Client: The target is a VapC family toxin from a type II toxin-antitoxin system of a Nitrospirota bacterium: MNVKKKILLDSYAILAFLNKEKKYQIVLNLLKEARLGKRLLIMNQINAGEVYYHVKKRNLTENFDKFWKTFLMLPIEFICNDFELVIEAAKLKSIHSISFADCFAAATAIKENVSIVTGDPDFKKLKKKVSVEWLGY

My starting design is this nanobody: QVQLQESGGGLVQAGGSLRLSCAASGSIEIVLFDTWYRQAPGKQREWVATMLFGVLKDYASSVEGRFTLSRDNAKNTVYLQMNSLKPEDTAVYYCNLLADLEEYWGQGTQVTVSS

Predicted structure:
């Protein structure tokens, strides 16, 4: 089996998919490729936590746990954060005017040597450190 | 192989109510989106309402407060309760399901609201 192309999704990409924004089809196609074994999708657990609280605070339903269980079944590998990775994210935060959560996505992408799929313009500030596959405007 | 069966359309006077049903047959592990669209003659299809992962609901502004989504997971059926119907709600209503990362469409059911 050939080495699969790995790519990182941030919370922006997932929320665009969940909200059926105009570029949601791009994320859907990545998910289908991952389901078929043609690609590996990764996401930092901090950014999965952003999905959790952004969805929960807008939808305080008693069945939120079903949403979360379903989300975790998507063909995405969720990357944990050891202390070394936390410090790499902190180094990015100390230099760049971006959220700490975005720094975790960036630090993960650097460590894994992969591109980030996002439409969050804050990642323009990291152009020389990470490759970005833009969802566009 | 999933197939969708829509029902509940018909003729109703303005101010009345209808409940549309969309029953999915076949094997489904993960429901991602249940969506209703509608299309009036000579117009483009428009989004009406979406239920995300069977729990999170969103509505077009033209129907918010009048239409309500619900789901019966045991029957794998989504419902659109349409209250306070107006002549401009007249359209063919289509259900759309994204399940197991595959998209399915119903055949459409006619809703006609007379003044």
């Amino acid at each position: 089996m050939n080495v699969k192309k790995k790519i990182l999704l941030d919370s922006y990409a997932i929320l665009a998919f969940l909200n059926k924004e105009k570029k949601y089809q791009i994320v859907l196609n990545l998910l289908k490729e991952a389901r078929l074994g043609k690609r590996l999708l990764i996401m930092n657990q901090i950014n999965a936590g952003e999905v959790y609280y952004h969805v929960k605070k807008r939808n305080l339903t008693e069945n939120f746990d079903k949403f979360w269980k379903t989300f975790l079944m998507l063909p995405i590998e969720f990357i944990c954060n050891d202390f070394e990775l936390v410090i790499e994210a902190a180094k990015l935060k100390s230099i760049h005017s971006i959220s700490f959560a975005d720094c975790f996505a960036a630090a993960t992408a650097i460590k894994e040597n992969v591109s980030i799929v996002t439409g969050d313009p804050d990642f323009k500030k990291l152009k020389k450190k990470v490759s970005v596959e833009w969802l566009g405007y | 192989q999933v197939q969708l069966q829509e029902s509940g359309g018909g003729l109703v006077q303005a101010g009345g109510s209808l409940r549309l049903s969309c029953a999915a047959s076949g094997s489904i592990e993960i429901v991602l989106f249940d969506t209703w669209y509608r299309q009036a003659p000579g117009k483009q299809r428009e989004w009406v309402a979406t239920m995300l992962f069977g729990v999170l609901k969103d509505y077009a502004s033209s129907v918010e407060g009048r239409f309500t989504l619900s789901r019966d997971n045991a029957k794998n059926t989504v419902y659109l309760q349409m209250n306070s119907l107006k002549p401009e709600d007249t359209a063919v209503y289509y259900c759309n399901l994204l399940a197991d990362l595959e998209e399915y469409w119903g055949q459409g059911t006619q809703v006609t609201v007379s003044s």

How does it sit?

Consultant: The structures and binding changes here are computational predictions, not observations. Numbering runs sequentially along each chain.

The binder's CDR1 rests F33 against target F17, L18, K20 and Y24, while binder T35 and framework Y37 hydrogen-bond to that lysine. In CDR2, L52 and F53 cover target L18 and F67. CDR3 reaches target L28, L31, K32 and R35. This design is the current lead until another outranks it.

Client: What does L56N in CDR2 do?

Consultant: Predicted binding is weaker. The leucine lies against target N59 and F67, and with asparagine the binder cannot be placed reliably. Lost nonpolar contact is one possible cause.

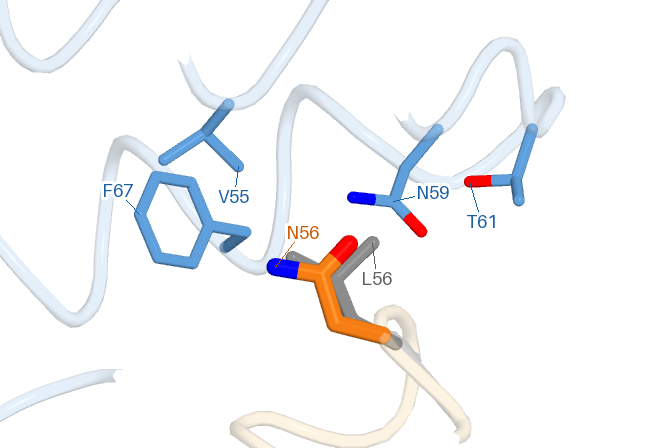
L56N overlaid on the earlier pose near target V55, N59, T61 and F67, with the old side chain gray, the new one orange and target residues blue. Throughout, dashed lines are the polar contacts of just the one model drawn; the discussion ignores those that don't recur across predictions.

Client: And D100E, in CDR3?

Consultant: It ranks worse. The aspartate's backbone hydrogen-bonds to target R35. Glutamate keeps the charge but leaves the pose uncertain, so side-chain length may matter.

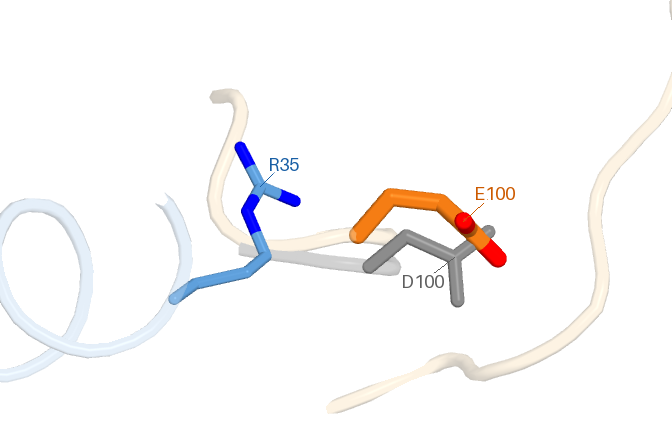
D100E beside target R35.

Client: How does V31H in CDR1 fare?

Consultant: The calculation disfavors it. Valine only grazes target T70, yet histidine yields no dependable pose. So slight a contact does not explain the loss.

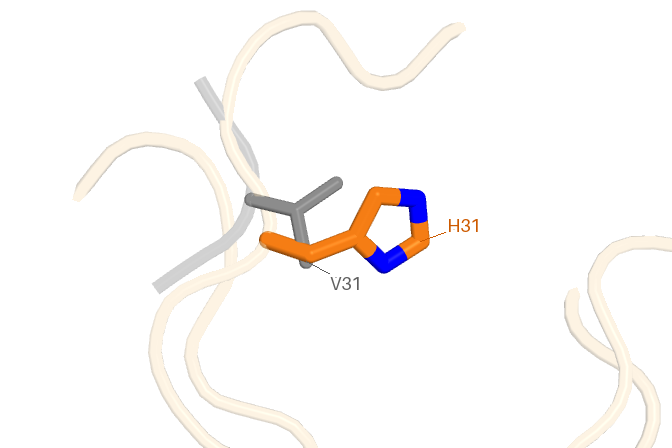
V31H, with no target residue close enough to be drawn.

Client: What about D100R?

Consultant: Predicted affinity is far lower. The backbone bond to target R35 gives way to an uncertain pose. Putting a positive charge beside that arginine plausibly turns attraction into repulsion.

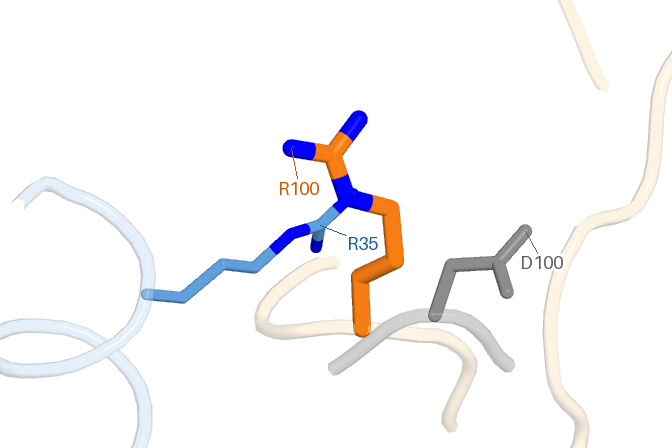
D100R overlaid on the earlier pose beside target R35.

Client: What happens with F33R in CDR1?

Consultant: That design ranks far worse and has no reliable placement. The ring covers target F17, L18, K20 and Y24, a largely nonpolar patch that probably accommodates a charge poorly.

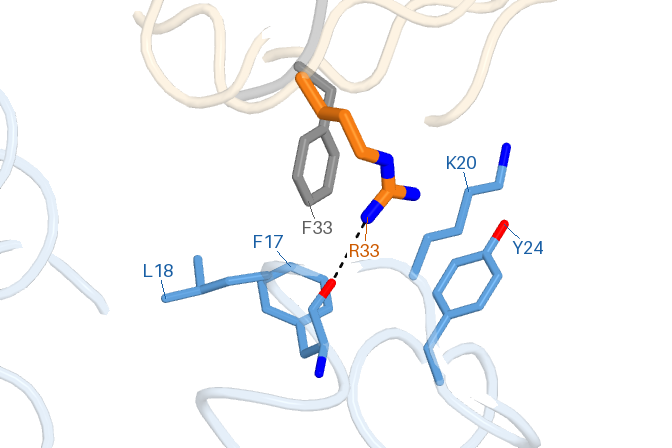
F33R with target F17, L18, K20 and Y24.

Client: And L101N in CDR3?

Consultant: Predicted binding is greatly reduced. Leucine nestles among target L31, K32, R35 and P75, whereas asparagine gives no trustworthy pose. Lysine and arginine have long hydrocarbon stems, so this site is likely greasier than its charges suggest.

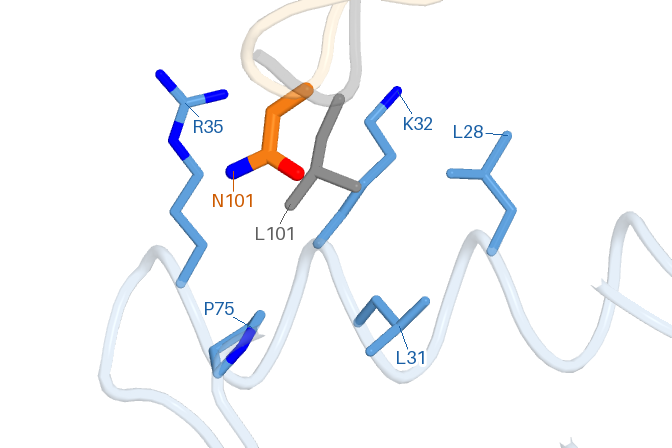
L101N overlaid on the earlier pose among target L28, L31, K32, R35 and P75.

Client: What does T50K in CDR2 do?

Consultant: Predicted binding is stronger, making this the current lead. Threonine scarcely reaches target K20, while the longer lysine hydrogen-bonds to the backbone of target N19, a residue binder L52 now touches too. These gains apparently outweigh the contacts lost between binder F53 and target F71, and between binder L56 and target F67.

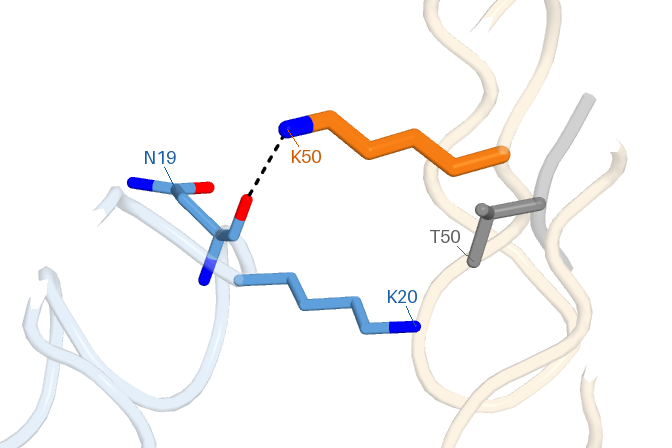
T50K beside target N19 and K20.

Client: With K50 in place, how about L56A?

Consultant: It ranks better and joins T50K in the current lead. Leucine at this stage touches target V55 and R58; alanine meets target T61 instead. The binder's own V55 gains a backbone hydrogen bond to T61, binder F53 regains target F71, and binder L52 trades target N19 for F67. The small side chain may let the loop settle more snugly.

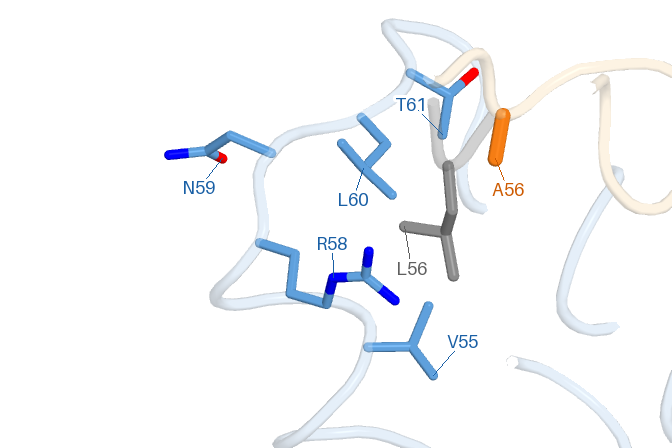
L56A near target V55, R58, N59, L60 and T61.

Client: What about L101G?

Consultant: The calculation strongly disfavors it. Leucine's contacts with target L28, L31, K32 and R35 give way to an unresolved pose. Glycine has no side chain to fill that space and may also loosen the loop.

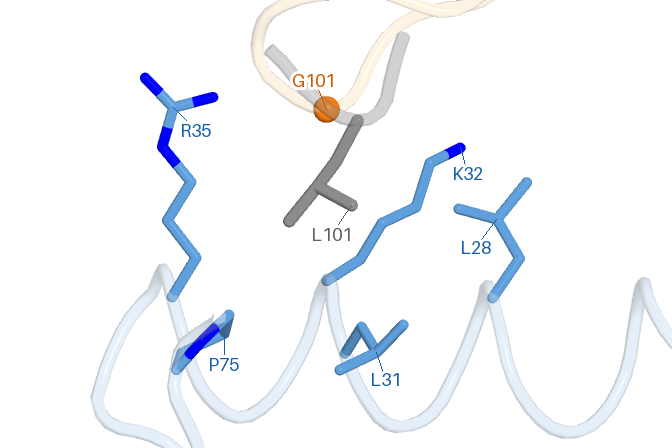
L101G overlaid on the earlier pose among target L28, L31, K32, R35 and P75.

Client: And L52S, in CDR2?

Consultant: Predicted affinity is lower. Leucine spans target L18 and F67, but serine merely brushes L18. Although binder K50 picks up target K20, binder F53 loses target F71, and binder V55 loses target F67 and its bond to T61. The leucine's nonpolar bulk seems to support its neighbors.

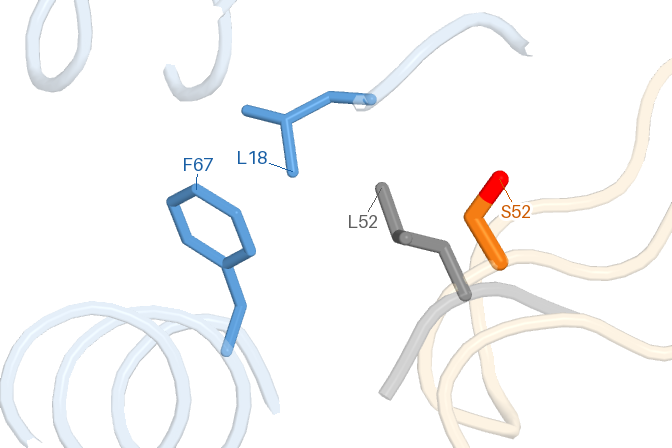
L52S with target L18 and F67.

Client: How does L101I compare?

Consultant: It ranks worse. Isoleucine keeps target L31, K32 and R35 and exchanges L28 for P75. Binder L32 gains target L74, but binder E102 loses its salt bridge to target K32. Branching close to the backbone may fit less well here.

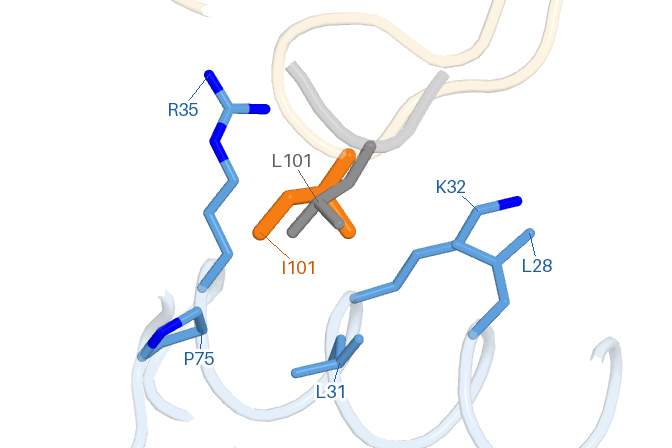
L101I among target L28, L31, K32, R35 and P75.

Client: What does A56Y do?

Consultant: Predicted binding is essentially unchanged, so alanine stays. Tyrosine swaps contact with target T61 for target V55, N59 and F67. Meanwhile binder V55 loses target F67 and its bond to T61, and binder K57 loses a backbone-to-backbone hydrogen bond with target L60. Gains and losses appear to cancel.

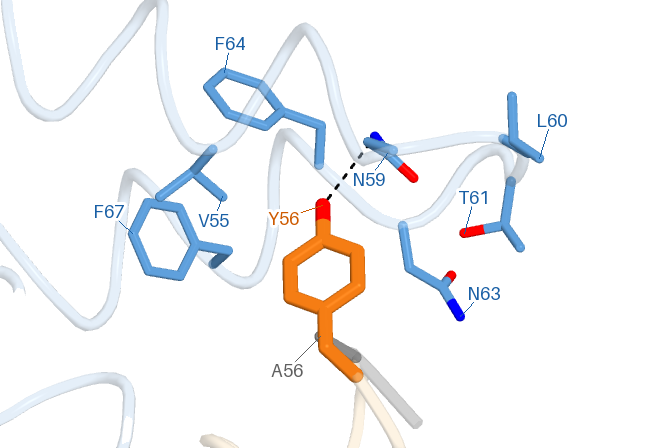
A56Y near target V55, N59, L60, T61 and F67.

Client: And F33E?

Consultant: Predicted binding is much weaker. The ring that covers target F17, L18, K20 and Y24 is gone, and no credible pose emerges. Despite the nearby lysine, glutamate fares badly just as arginine does, suggesting a need for nonpolar surface.

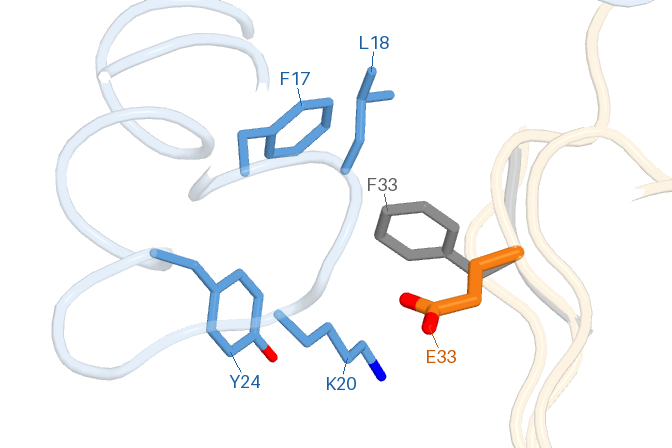
F33E with target F17, L18, K20 and Y24.

Client: What about F33I?

Consultant: The calculation favors it, and the current lead now carries I33, K50 and A56. Isoleucine retains target L18 and K20 while giving up F17 and Y24. It preserves the nonpolar character, but the contacts alone do not explain the gain.

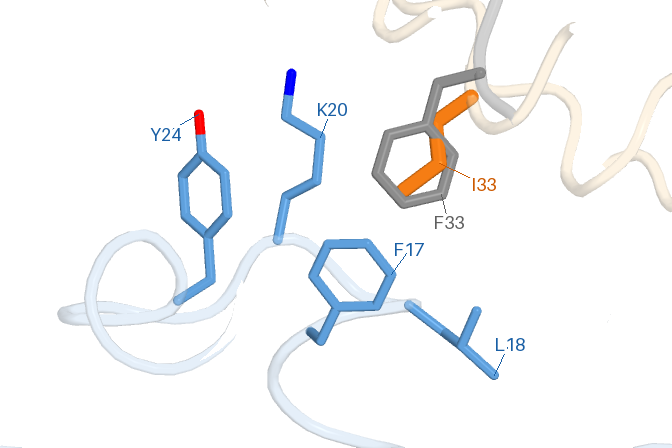
F33I with target F17, L18, K20 and Y24.

Client: How does D100S fare?

Consultant: It ranks far worse. Serine keeps the backbone bond to target R35, which suggests that aspartate's charge matters as well. Farther away, binder I30 loses target M73, binder L52 loses target F67, and binder V55 loses its bond to target T61.

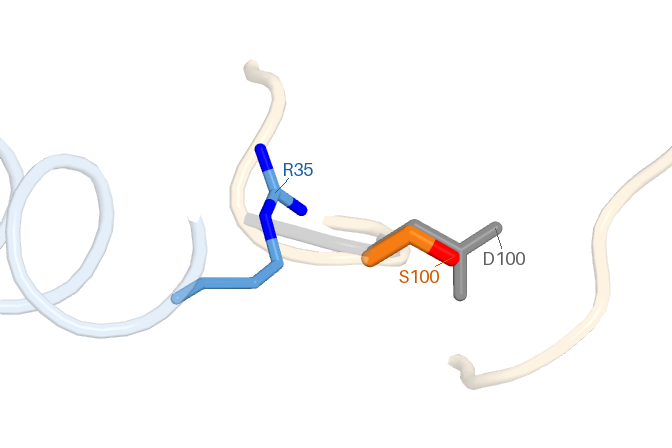
D100S beside target R35.

Client: And V55H in the binder's CDR2?

Consultant: Predicted affinity is much lower. Valine fits against target T61, N63, K66 and F67, with its backbone bonded to T61. Histidine hydrogen-bonds to N63 and keeps K66, but lets go of T61 and F67. Binder K50 gains packing against target N19, while binder I30, A56 and K57 lose target M73, T61 and L60, respectively. The larger, more polar ring may displace the loop.

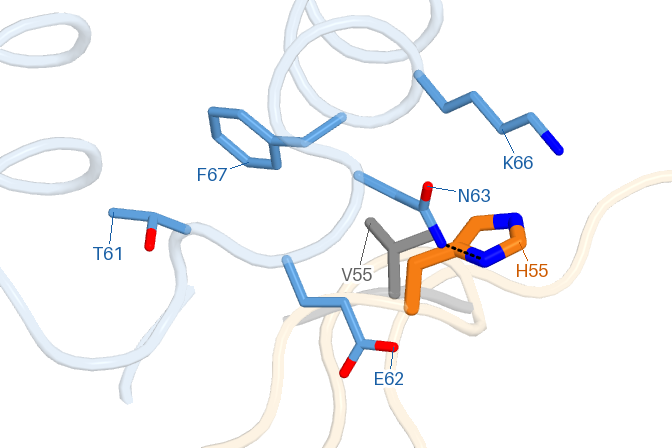
V55H near target T61, E62, N63, K66 and F67.

Client: What happens with L98R in CDR3?

Consultant: Predicted binding is sharply reduced. Leucine rests on target F17 and L28, and the arginine design cannot be positioned with confidence. Burying a charge against those hydrophobic residues is probably costly.

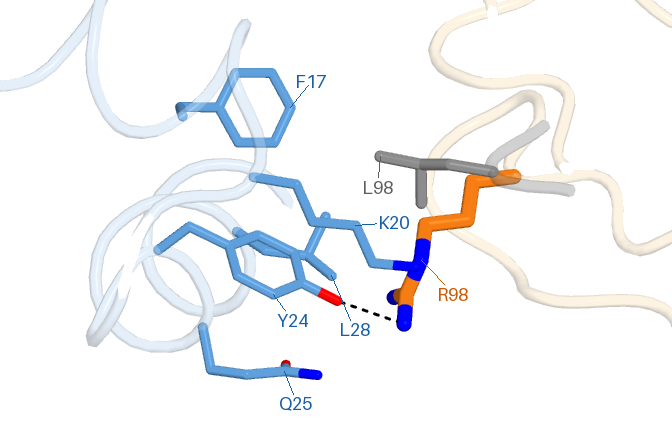
L98R near target F17, K20, Y24, Q25 and L28.

Client: What about L101F?

Consultant: Predicted binding is improved, and the edit enters the current lead. Phenylalanine keeps target L31, K32 and R35, leaves L28, and reaches L74 and P75; its broad ring may fill the site better. Binder I33, L98 and E102 gain contact with target F17, Y24 and K32, respectively. In exchange, binder I30 loses target M73, binder V55 loses target N63, and binder K50 loses its hydrogen bond to target N19.

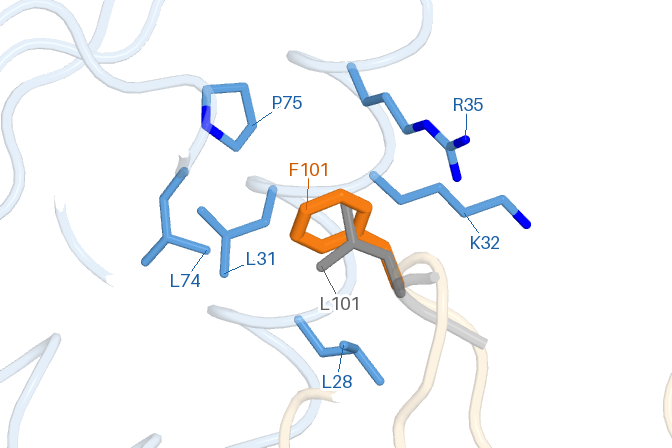
L101F among target L28, L31, K32, R35, L74 and P75.

Client: Which design is best overall?

Consultant: The one combining F33I, T50K, L56A and L101F, which ranks far better than the start and has a confidently predicted interface. Its sequence is: QVQLQESGGGLVQAGGSLRLSCAASGSIEIVLIDTWYRQAPGKQREWVAKMLFGVAKDYASSVEGRFTLSRDNAKNTVYLQMNSLKPEDTAVYYCNLLADFEEYWGQGTQVTVSS

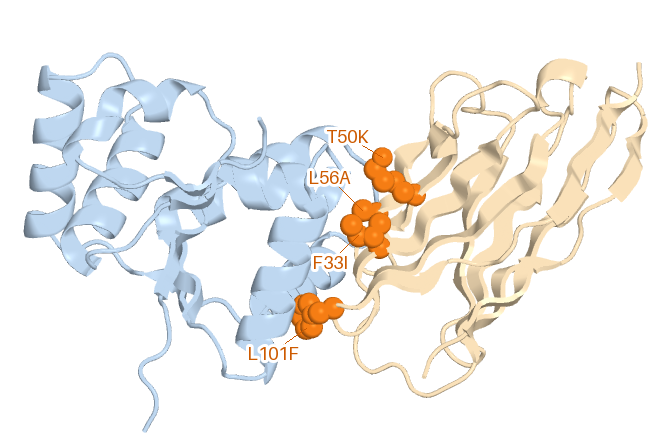
The final complex, with the target pale blue, the binder pale orange and the side chains that differ from the start as orange spheres.

Client: So what does this target want from a binder?

Consultant: The predictions favor nonpolar side chains from all three loops. Binder I33 and L98 cover the patch around target F17, L18 and Y24. Binder L52, F53 and V55 gather around target F67, and binder F101 sits between target L31 and P75. Shape counts too: isoleucine outranks phenylalanine at binder position 33, while at 101 phenylalanine beats leucine and leucine beats isoleucine.

Around these patches, they favor aspartate at binder position 100, which forms a salt bridge with target R35 in the final model, and lysine at 50, beside target N19. Alanine at 56 goes with CDR2 backbone bonds to target L60 and T61, although tyrosine ranks about equally. Binder T35, Y37 and N96 hydrogen-bond to target K20, and binder E29, D58 and E102 pair with target R35, R58 and K32, respectively, but no edit tests their contribution.

The calculation argues against charges at binder positions 33 and 98, asparagine or glycine at 101, serine at 52, asparagine at 56, and histidine at 31 or 55. It also disfavors every replacement tried for binder D100, even glutamate.